Designing a minibinder against a DUF3795 domain-containing protein

The target is a DUF3795 domain-containing protein.

Target sequence: MRKHYTEELIAPCGMNCNICSGYLALKYKLKNTGIHIPYCKGCRPRDKQCAFLKKRCKRLQNKTVQFCYECPKYPCENLNHIDSRYRTFFQMSFLENLRDIKEYGMEKFLRKEEKKWGCPTCGGVLCCHNGLCFWCDRETLKTKRKLYRWENE

Starting binder, 67 residues: MSFEELLEKALSIAASMSDRERRRFARDFLSNPEALASYGFPPMDSDDRSRIFRNLRRAYQRRQARR

Structure prediction before any mutation:
């Protein structure tokens, strides 16, 4: 069975790094095509736990939780803040992801995410930050003014 | 109707819309699905509607890149 998304790429805050612009840019080596998006291996592989919350959370810094729903203060103010930003700009929710992982388990969550973010053209991935497939839509990426938005609104 | 058929229908309808109409049409998939019946869409679950929304916005970006 072929797996597209891995648990290692799911951050403690609920971010799915499999659909992140930095990870997808690295995966497809977009710099070789003239598209300049900073590469990222993912929050867990870089030992960052959660890029948005790291500096303000000792539990993430010390790795005493694997997911934020394990924290007695869950959902904390910092998590709610970044969740609100992602709901607003990217139609994506860290809190929904964390709920789904807790209730359905990681394997079912990953399979749902693959369907949810799948590219209908090639079976790859639509990036959460701009809604483009980094394989199919490379020409669009070359001319896109705001690489971290779904439209040039 | 399959998801693929629903998506093809949505993309076909959106192809002739102005930028403003297309944004409204896409948002209806998330916030006003009852309005979609006037275009001949059957009831759709929220997962399918969200996927169509994302792909409509993908298609808009491809259209903008060609201008």

Every structure and every binding outcome here was computed, the outcomes from a model's judgement of the interface, and nothing was measured in a lab.

1. Trial 1 took the starting design as the parent and made S2T/R54I/N55H. In the binder, S2 sat in a loop without steady contact. R54, in helix 4, lay against the target's K116, W117 and W150 and hydrogen-bonded to the backbone of K116, despite the like charge there. N55, next along, rested on P120. Here is the call for S2T/R54I/N55H: predicted binding was flat, so the parent stayed. I54 kept K116 and W117 but lost W150 and the hydrogen bond, while H55 still met P120. Losing the like charge near K116 may have offset the lost contacts.

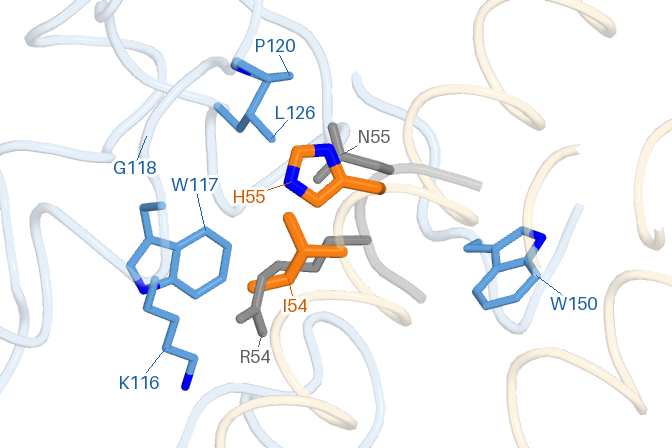
Close-up of R54I and N55H near target residues K116, W117 and P120, with the old side chains gray, the new ones orange and the target's residues blue. These views use one predicted model apiece and draw its polar contacts as dashes; the text counts only contacts that most of the models share.

2. Trial 2 went back to that parent for R58L/A65P, both in helix 4. R58 paired its charge with the target's D137, hydrogen-bonded to T121 and lay on L126; A65 sat against T140. R58L/A65P yielded a binder that, compared with the parent, was predicted to grip the target far less firmly. The parent was kept. The model could no longer place the interface with confidence, so there were no new contacts to read. Leucine cannot pair with D137, and proline suits the middle of a helix poorly; either could be the cause.

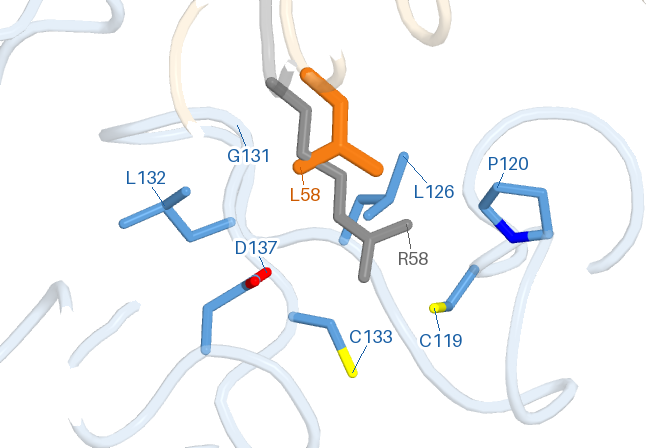
Close-up of R58L, with target residues including T121, L126 and D137.

3. Trial 3 made L7F/R51M/R58K. L7, in helix 1, touched P120; R51, in helix 4, lay along K115 despite the like charge; R58 had the D137, T121 and L126 contacts just described. L7F/R51M/R58K was evaluated for its effect on binding to the target, and the predicted call was strongly unfavorable. The parent held. Again the model gave no trustworthy placement. Lysine keeps the positive charge at 58, so charge alone may not be enough there, but three mutations moved together and the blame cannot be assigned.

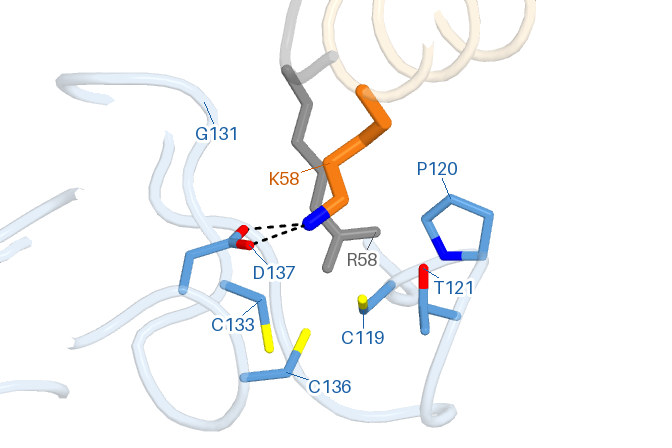
Close-up of R58K, with target residues including P120, T121 and D137.

4. Trial 4 made F53N/R62Y, two more changes in helix 4. F53 packed on the target's Q91, and R62 formed a second salt bridge to D137. It was the F53N/R62Y variant whose binding to the target was assessed here, and that binding was predicted to be much weaker than the parent's. The parent carried on. No reliable interface remained to inspect. The pair swapped an aromatic for a small polar residue and a positive charge for a neutral ring, and either loss could matter.

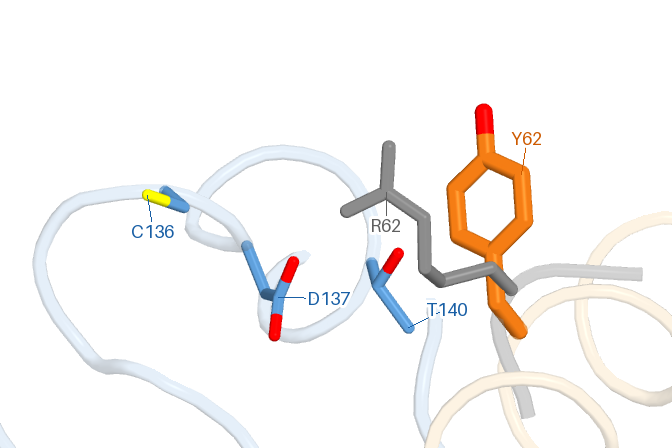
Close-up of R62Y, the variant laid onto the earlier design's pose, with target residues C136, D137 and T140.

5. Trial 5 made R23F/R57P/R58K. R23, in helix 2, only grazed E151. R57, in helix 4, lay on W150 and formed a salt bridge with E151, and R58 again held D137. Here is the call for R23F/R57P/R58K: predicted binding was sharply down, and the parent stayed. The model lost confidence in the binder's placement. A proline at 57 probably disturbs helix 4, though the other two mutations cannot be cleared.

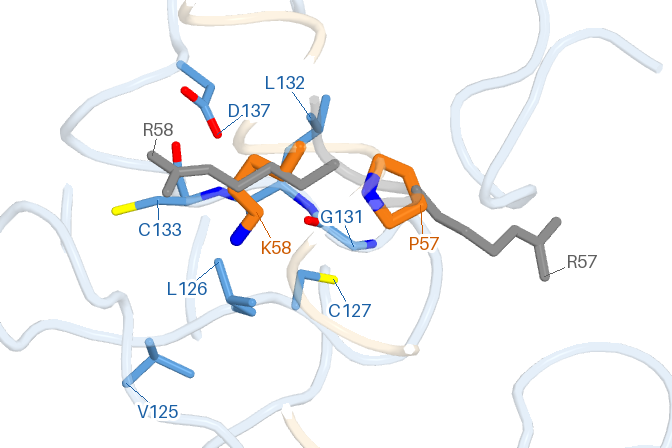
Close-up of R58K and R57P, the variant laid onto the earlier design's pose, with target residues including L126, G131 and D137.

6. Trial 6 made L30A/R54I. L30, in helix 2, made only slight contact with Q91; R54 had its K116, W117 and W150 contacts. L30A/R54I yielded a binder that, compared with the parent, was predicted to grip the target much more firmly, and it became the new parent. A30 now packed on Q91, and I54 lay on K116, W117 and L126. Elsewhere, D47 gained a salt bridge with K112. A nonpolar side chain probably suits the surface by W117 and L126, but R54I had been flat in other company, so the gain belongs to the pair.

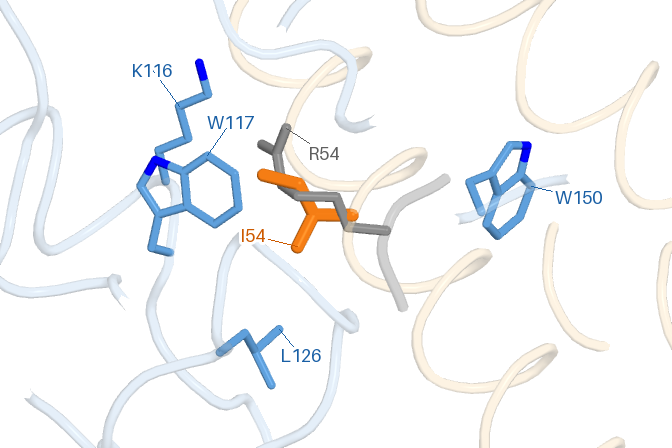
Close-up of R54I, with target residues K116, W117, L126 and W150.

7. Trial 7 changed the new parent by S50D/R57Q/Q61N, all in helix 4. S50 barely met K116. R57 now hydrogen-bonded to the backbone of C128 and packed on W150. Q61 hydrogen-bonded to the backbones of N130 and Y148 and packed on N130 and L132. S50D/R57Q/Q61N was evaluated for its effect on binding to the target, and the predicted call was unfavorable. The parent stayed. D50 did gain a salt bridge with K116, Q57 bonded to the backbone of G131 instead of C128, and N61 kept both its hydrogen bonds. These contacts do not plainly explain the loss.

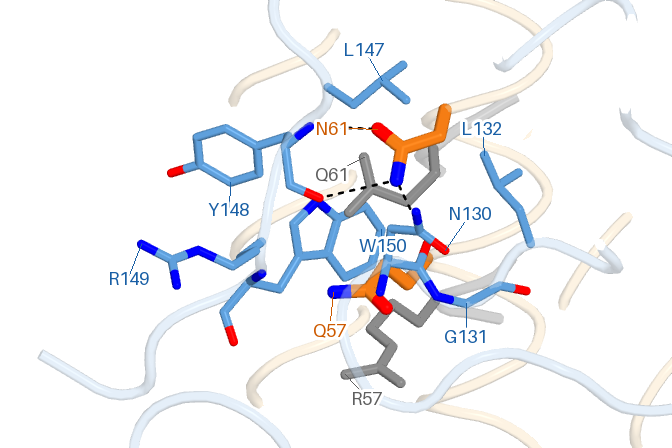
Close-up of R57Q and Q61N, with target residues including N130, G131, L132 and Y148.

8. Trial 8 made F53W/R57Q. F53 packed on Q91 and W150; R57 held the C128 backbone and W150. It was the F53W/R57Q variant whose binding to the target was assessed here, and that binding was predicted to be weaker than the parent's, which therefore remained. W53 kept the old contacts and added F90, whereas Q57 kept W150 but lost the hydrogen bond to C128. That lost bond is the likelier reason, although the two mutations were not separated.

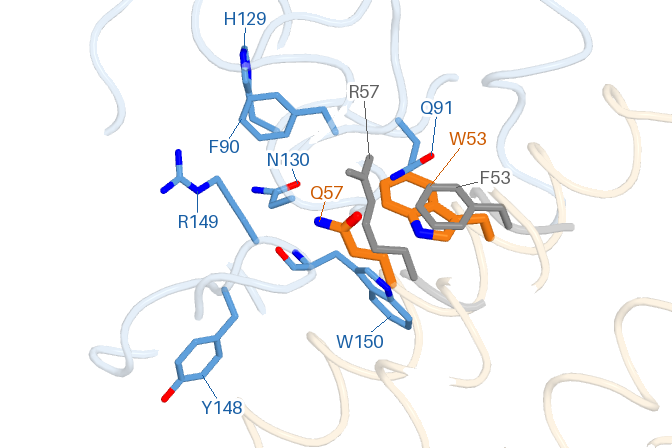
Close-up of R57Q and F53W, with target residues including F90, Q91 and W150.

9. Trial 9 made S50E/R57M, at the same slight K116 contact and the same arginine on C128 and W150. Here is the call for S50E/R57M: predicted binding was down, and the parent stayed. E50 formed a salt bridge with K116 but came near the like charge of E96. M57 packed on N130, G131 and W150, without the hydrogen bond to C128. Packing at 57 probably did not make up for that lost polar contact.

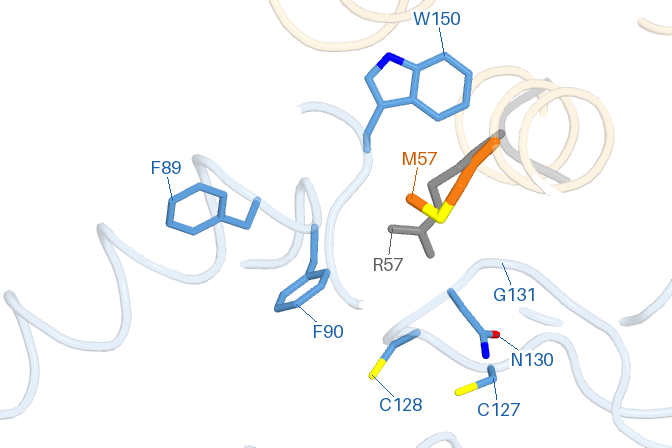
Close-up of R57M, with target residues including C128, N130, G131 and W150.

10. Trial 10 made Q61D/Q64Y/A65W near the end of helix 4. Q61 had its N130, Y148 and L132 contacts, Q64 only brushed K144, and A65 packed on T140. Q61D/Q64Y/A65W yielded a binder that, compared with the parent, was predicted to grip the target far less firmly. The parent stayed. The predicted interface fell apart. Tryptophan is far larger than the alanine it replaced and may not have fitted, but the acid at 61 is an equally open suspect.

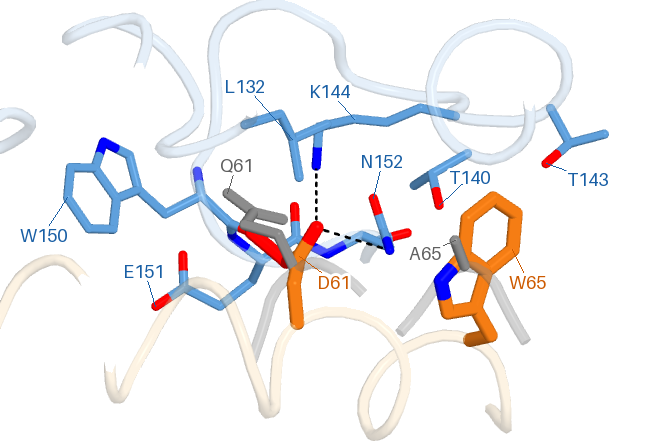
Close-up of Q61D and A65W, with target residues including L132, T140 and T143.

11. Trial 11 made D47E/Y60M/R62K. In helix 4, D47 formed a salt bridge with K112, Y60 packed on W150, and R62 paired with D137. D47E/Y60M/R62K was evaluated for its effect on binding to the target, and the predicted call was neutral; the parent was retained. E47 scarcely met K112 and M60 made no steady contact, but K62 kept the salt bridge to D137. Lysine carries the same charge as arginine, which probably let it stand in at 62.

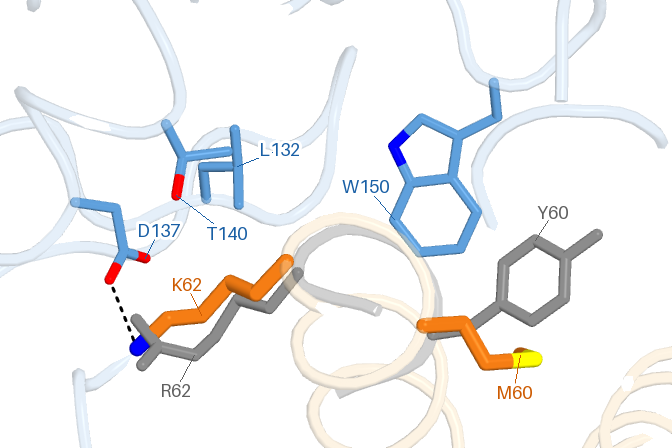
Close-up of R62K and Y60M, with target residues L132, D137, T140 and W150.

12. Trial 12 made I54R/N55L/A59Y. I54 lay on K116, W117 and L126, N55 on P120, and A59 touched nothing steadily. It was the I54R/N55L/A59Y variant whose binding to the target was assessed here, and that binding was predicted to be much weaker than the parent's. The parent survived. R54 regained a hydrogen bond to the backbone of K116 but lost L126; L55 stayed on P120, and Y59 found no partner. A charged side chain probably suits the surface by L126 less well than isoleucine, with the usual caution about combined mutations.

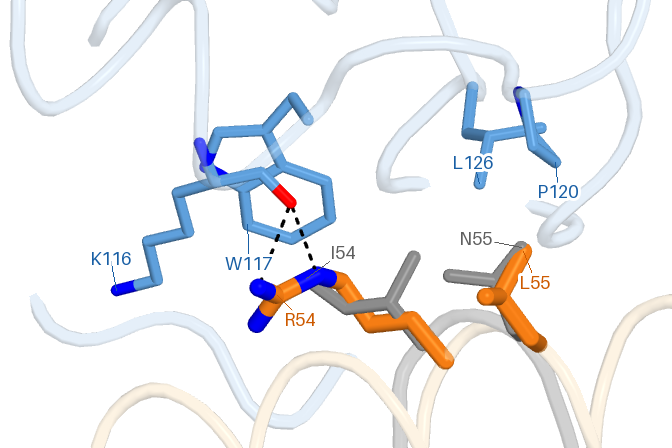
Close-up of I54R and N55L, with target residues K116, W117, P120 and L126.

13. Trial 13 made D47E/R57Q/Y60R, touching the K112 salt bridge, the C128 hydrogen bond and the tyrosine on W150. Here is the call for D47E/R57Q/Y60R: predicted binding was sharply down, and the parent stayed. E47 packed on K112 without the salt bridge, Q57 swapped C128 for a hydrogen bond to N152, and R60 left W150 for faint contact with E151 and N152. Since D47E had been tolerated in trial 11, suspicion leans towards the changes at 57 and 60.

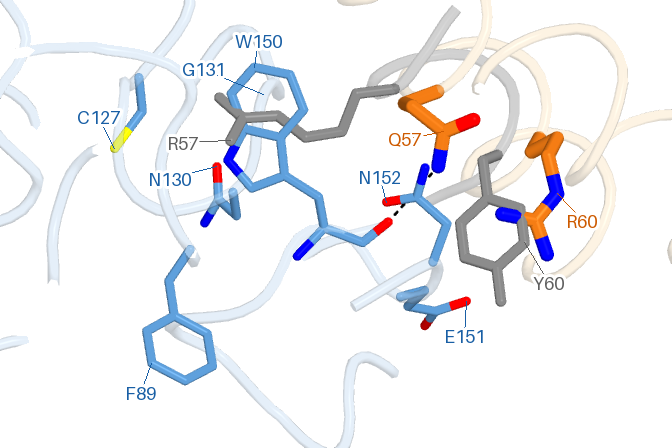
Close-up of R57Q and Y60R, with target residues including W150, E151 and N152.

14. Trial 14 made D47V/F53L/L56F. D47 held K112, F53 lay on Q91 and W150, and L56 barely reached W150. D47V/F53L/L56F yielded a binder that, compared with the parent, was predicted to grip the target less firmly. The parent stayed. The whole binder shifted: V47 packed on K112 and K115, L53 kept Q91 but lost W150, and F56 had no steady contact. Losing the aromatic ring at 53 is a plausible reason, but the shift blurs any single cause.

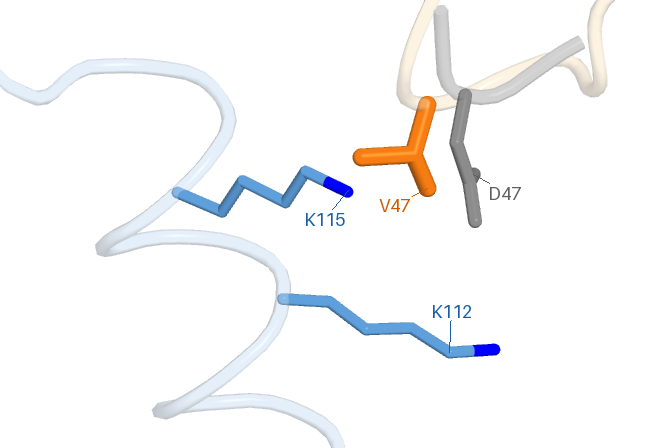
Close-up of D47V, with target residues K112 and K115.

15. Trial 15 made R23H/I54E. R23, in helix 2, packed on W150, and I54 on K116, W117 and L126. R23H/I54E was evaluated for its effect on binding to the target, and the predicted call was strongly unfavorable. The parent stayed. No dependable interface was left. Glutamate might have been expected to like K116, so the nonpolar neighbors W117 and L126 probably matter more at 54, if R23H was not to blame.

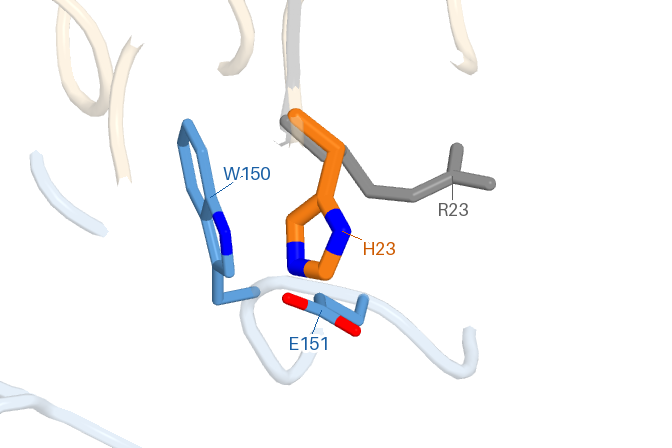
Close-up of R23H, the variant laid onto the earlier design's pose, with target residues W150 and E151.

16. Trial 16 made D47F/F53W/Q61M. D47 held K112, F53 lay on Q91 and W150, and Q61 bonded to the backbones of N130 and Y148 while packing on N130 and L132. It was the D47F/F53W/Q61M variant whose binding to the target was assessed here, and that binding was predicted to be stronger than the parent's, so it was carried forward. F47 packed on K112, K115 and K116, W53 added F90, and M61 traded its hydrogen bonds for L147. The extra nonpolar surface probably helped, with the credit shared among all three.

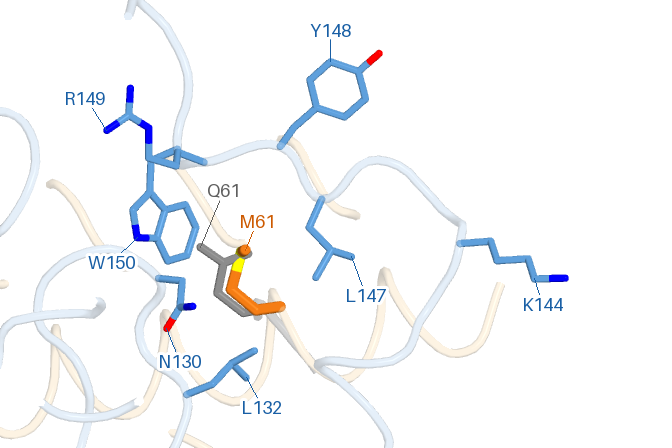
Close-up of Q61M, with target residues including N130, L132, L147 and Y148.

The best design overall was therefore the trial 16 variant, which carries L30A/D47F/F53W/R54I/Q61M and was predicted to bind far better than the start.

Final binder sequence: MSFEELLEKALSIAASMSDRERRRFARDFASNPEALASYGFPPMDSFDRSRIWINLRRAYMRRQARR

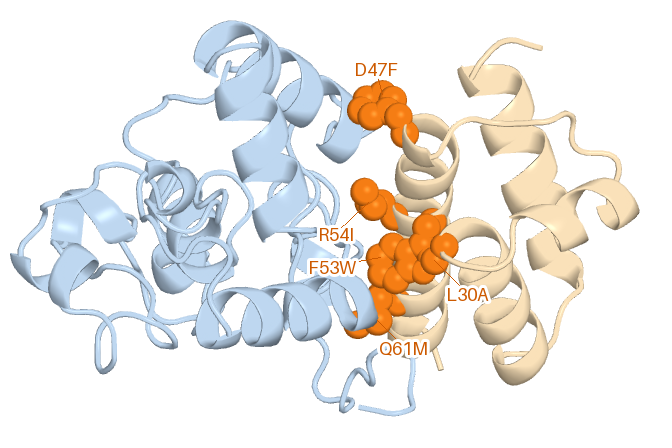
The whole final complex, target pale blue and binder pale orange, with the side chains that differ from the start as orange spheres.

What does this target want from a binder? The predictions favor a helix 4 that carries most of the interface, mixing nonpolar packing with a few well-placed positive charges. At 53 they favor a large aromatic, ideally tryptophan, against F90, Q91 and W150; asparagine and leucine there came with losses. At 54 they favor isoleucine by W117 and L126 over arginine or glutamate. Phenylalanine at 47 and methionine at 61 look good, but were only tested together with F53W.

The positive charges matter too. R58 faces D137 and T121, and every set that replaced it, even with lysine, lost the interface. At 62, lysine was tolerated beside D137 and tyrosine was not, though each had company. R57 is best left alone: glutamine, methionine and proline all came with weaker predicted binding.

The predictions also advise against proline within helix 4, bulk at A65, and trusting a new salt bridge by itself, since acids at 50 reached K116 without a net gain. Most of these lessons come from combined mutations, so single changes would be the natural next test.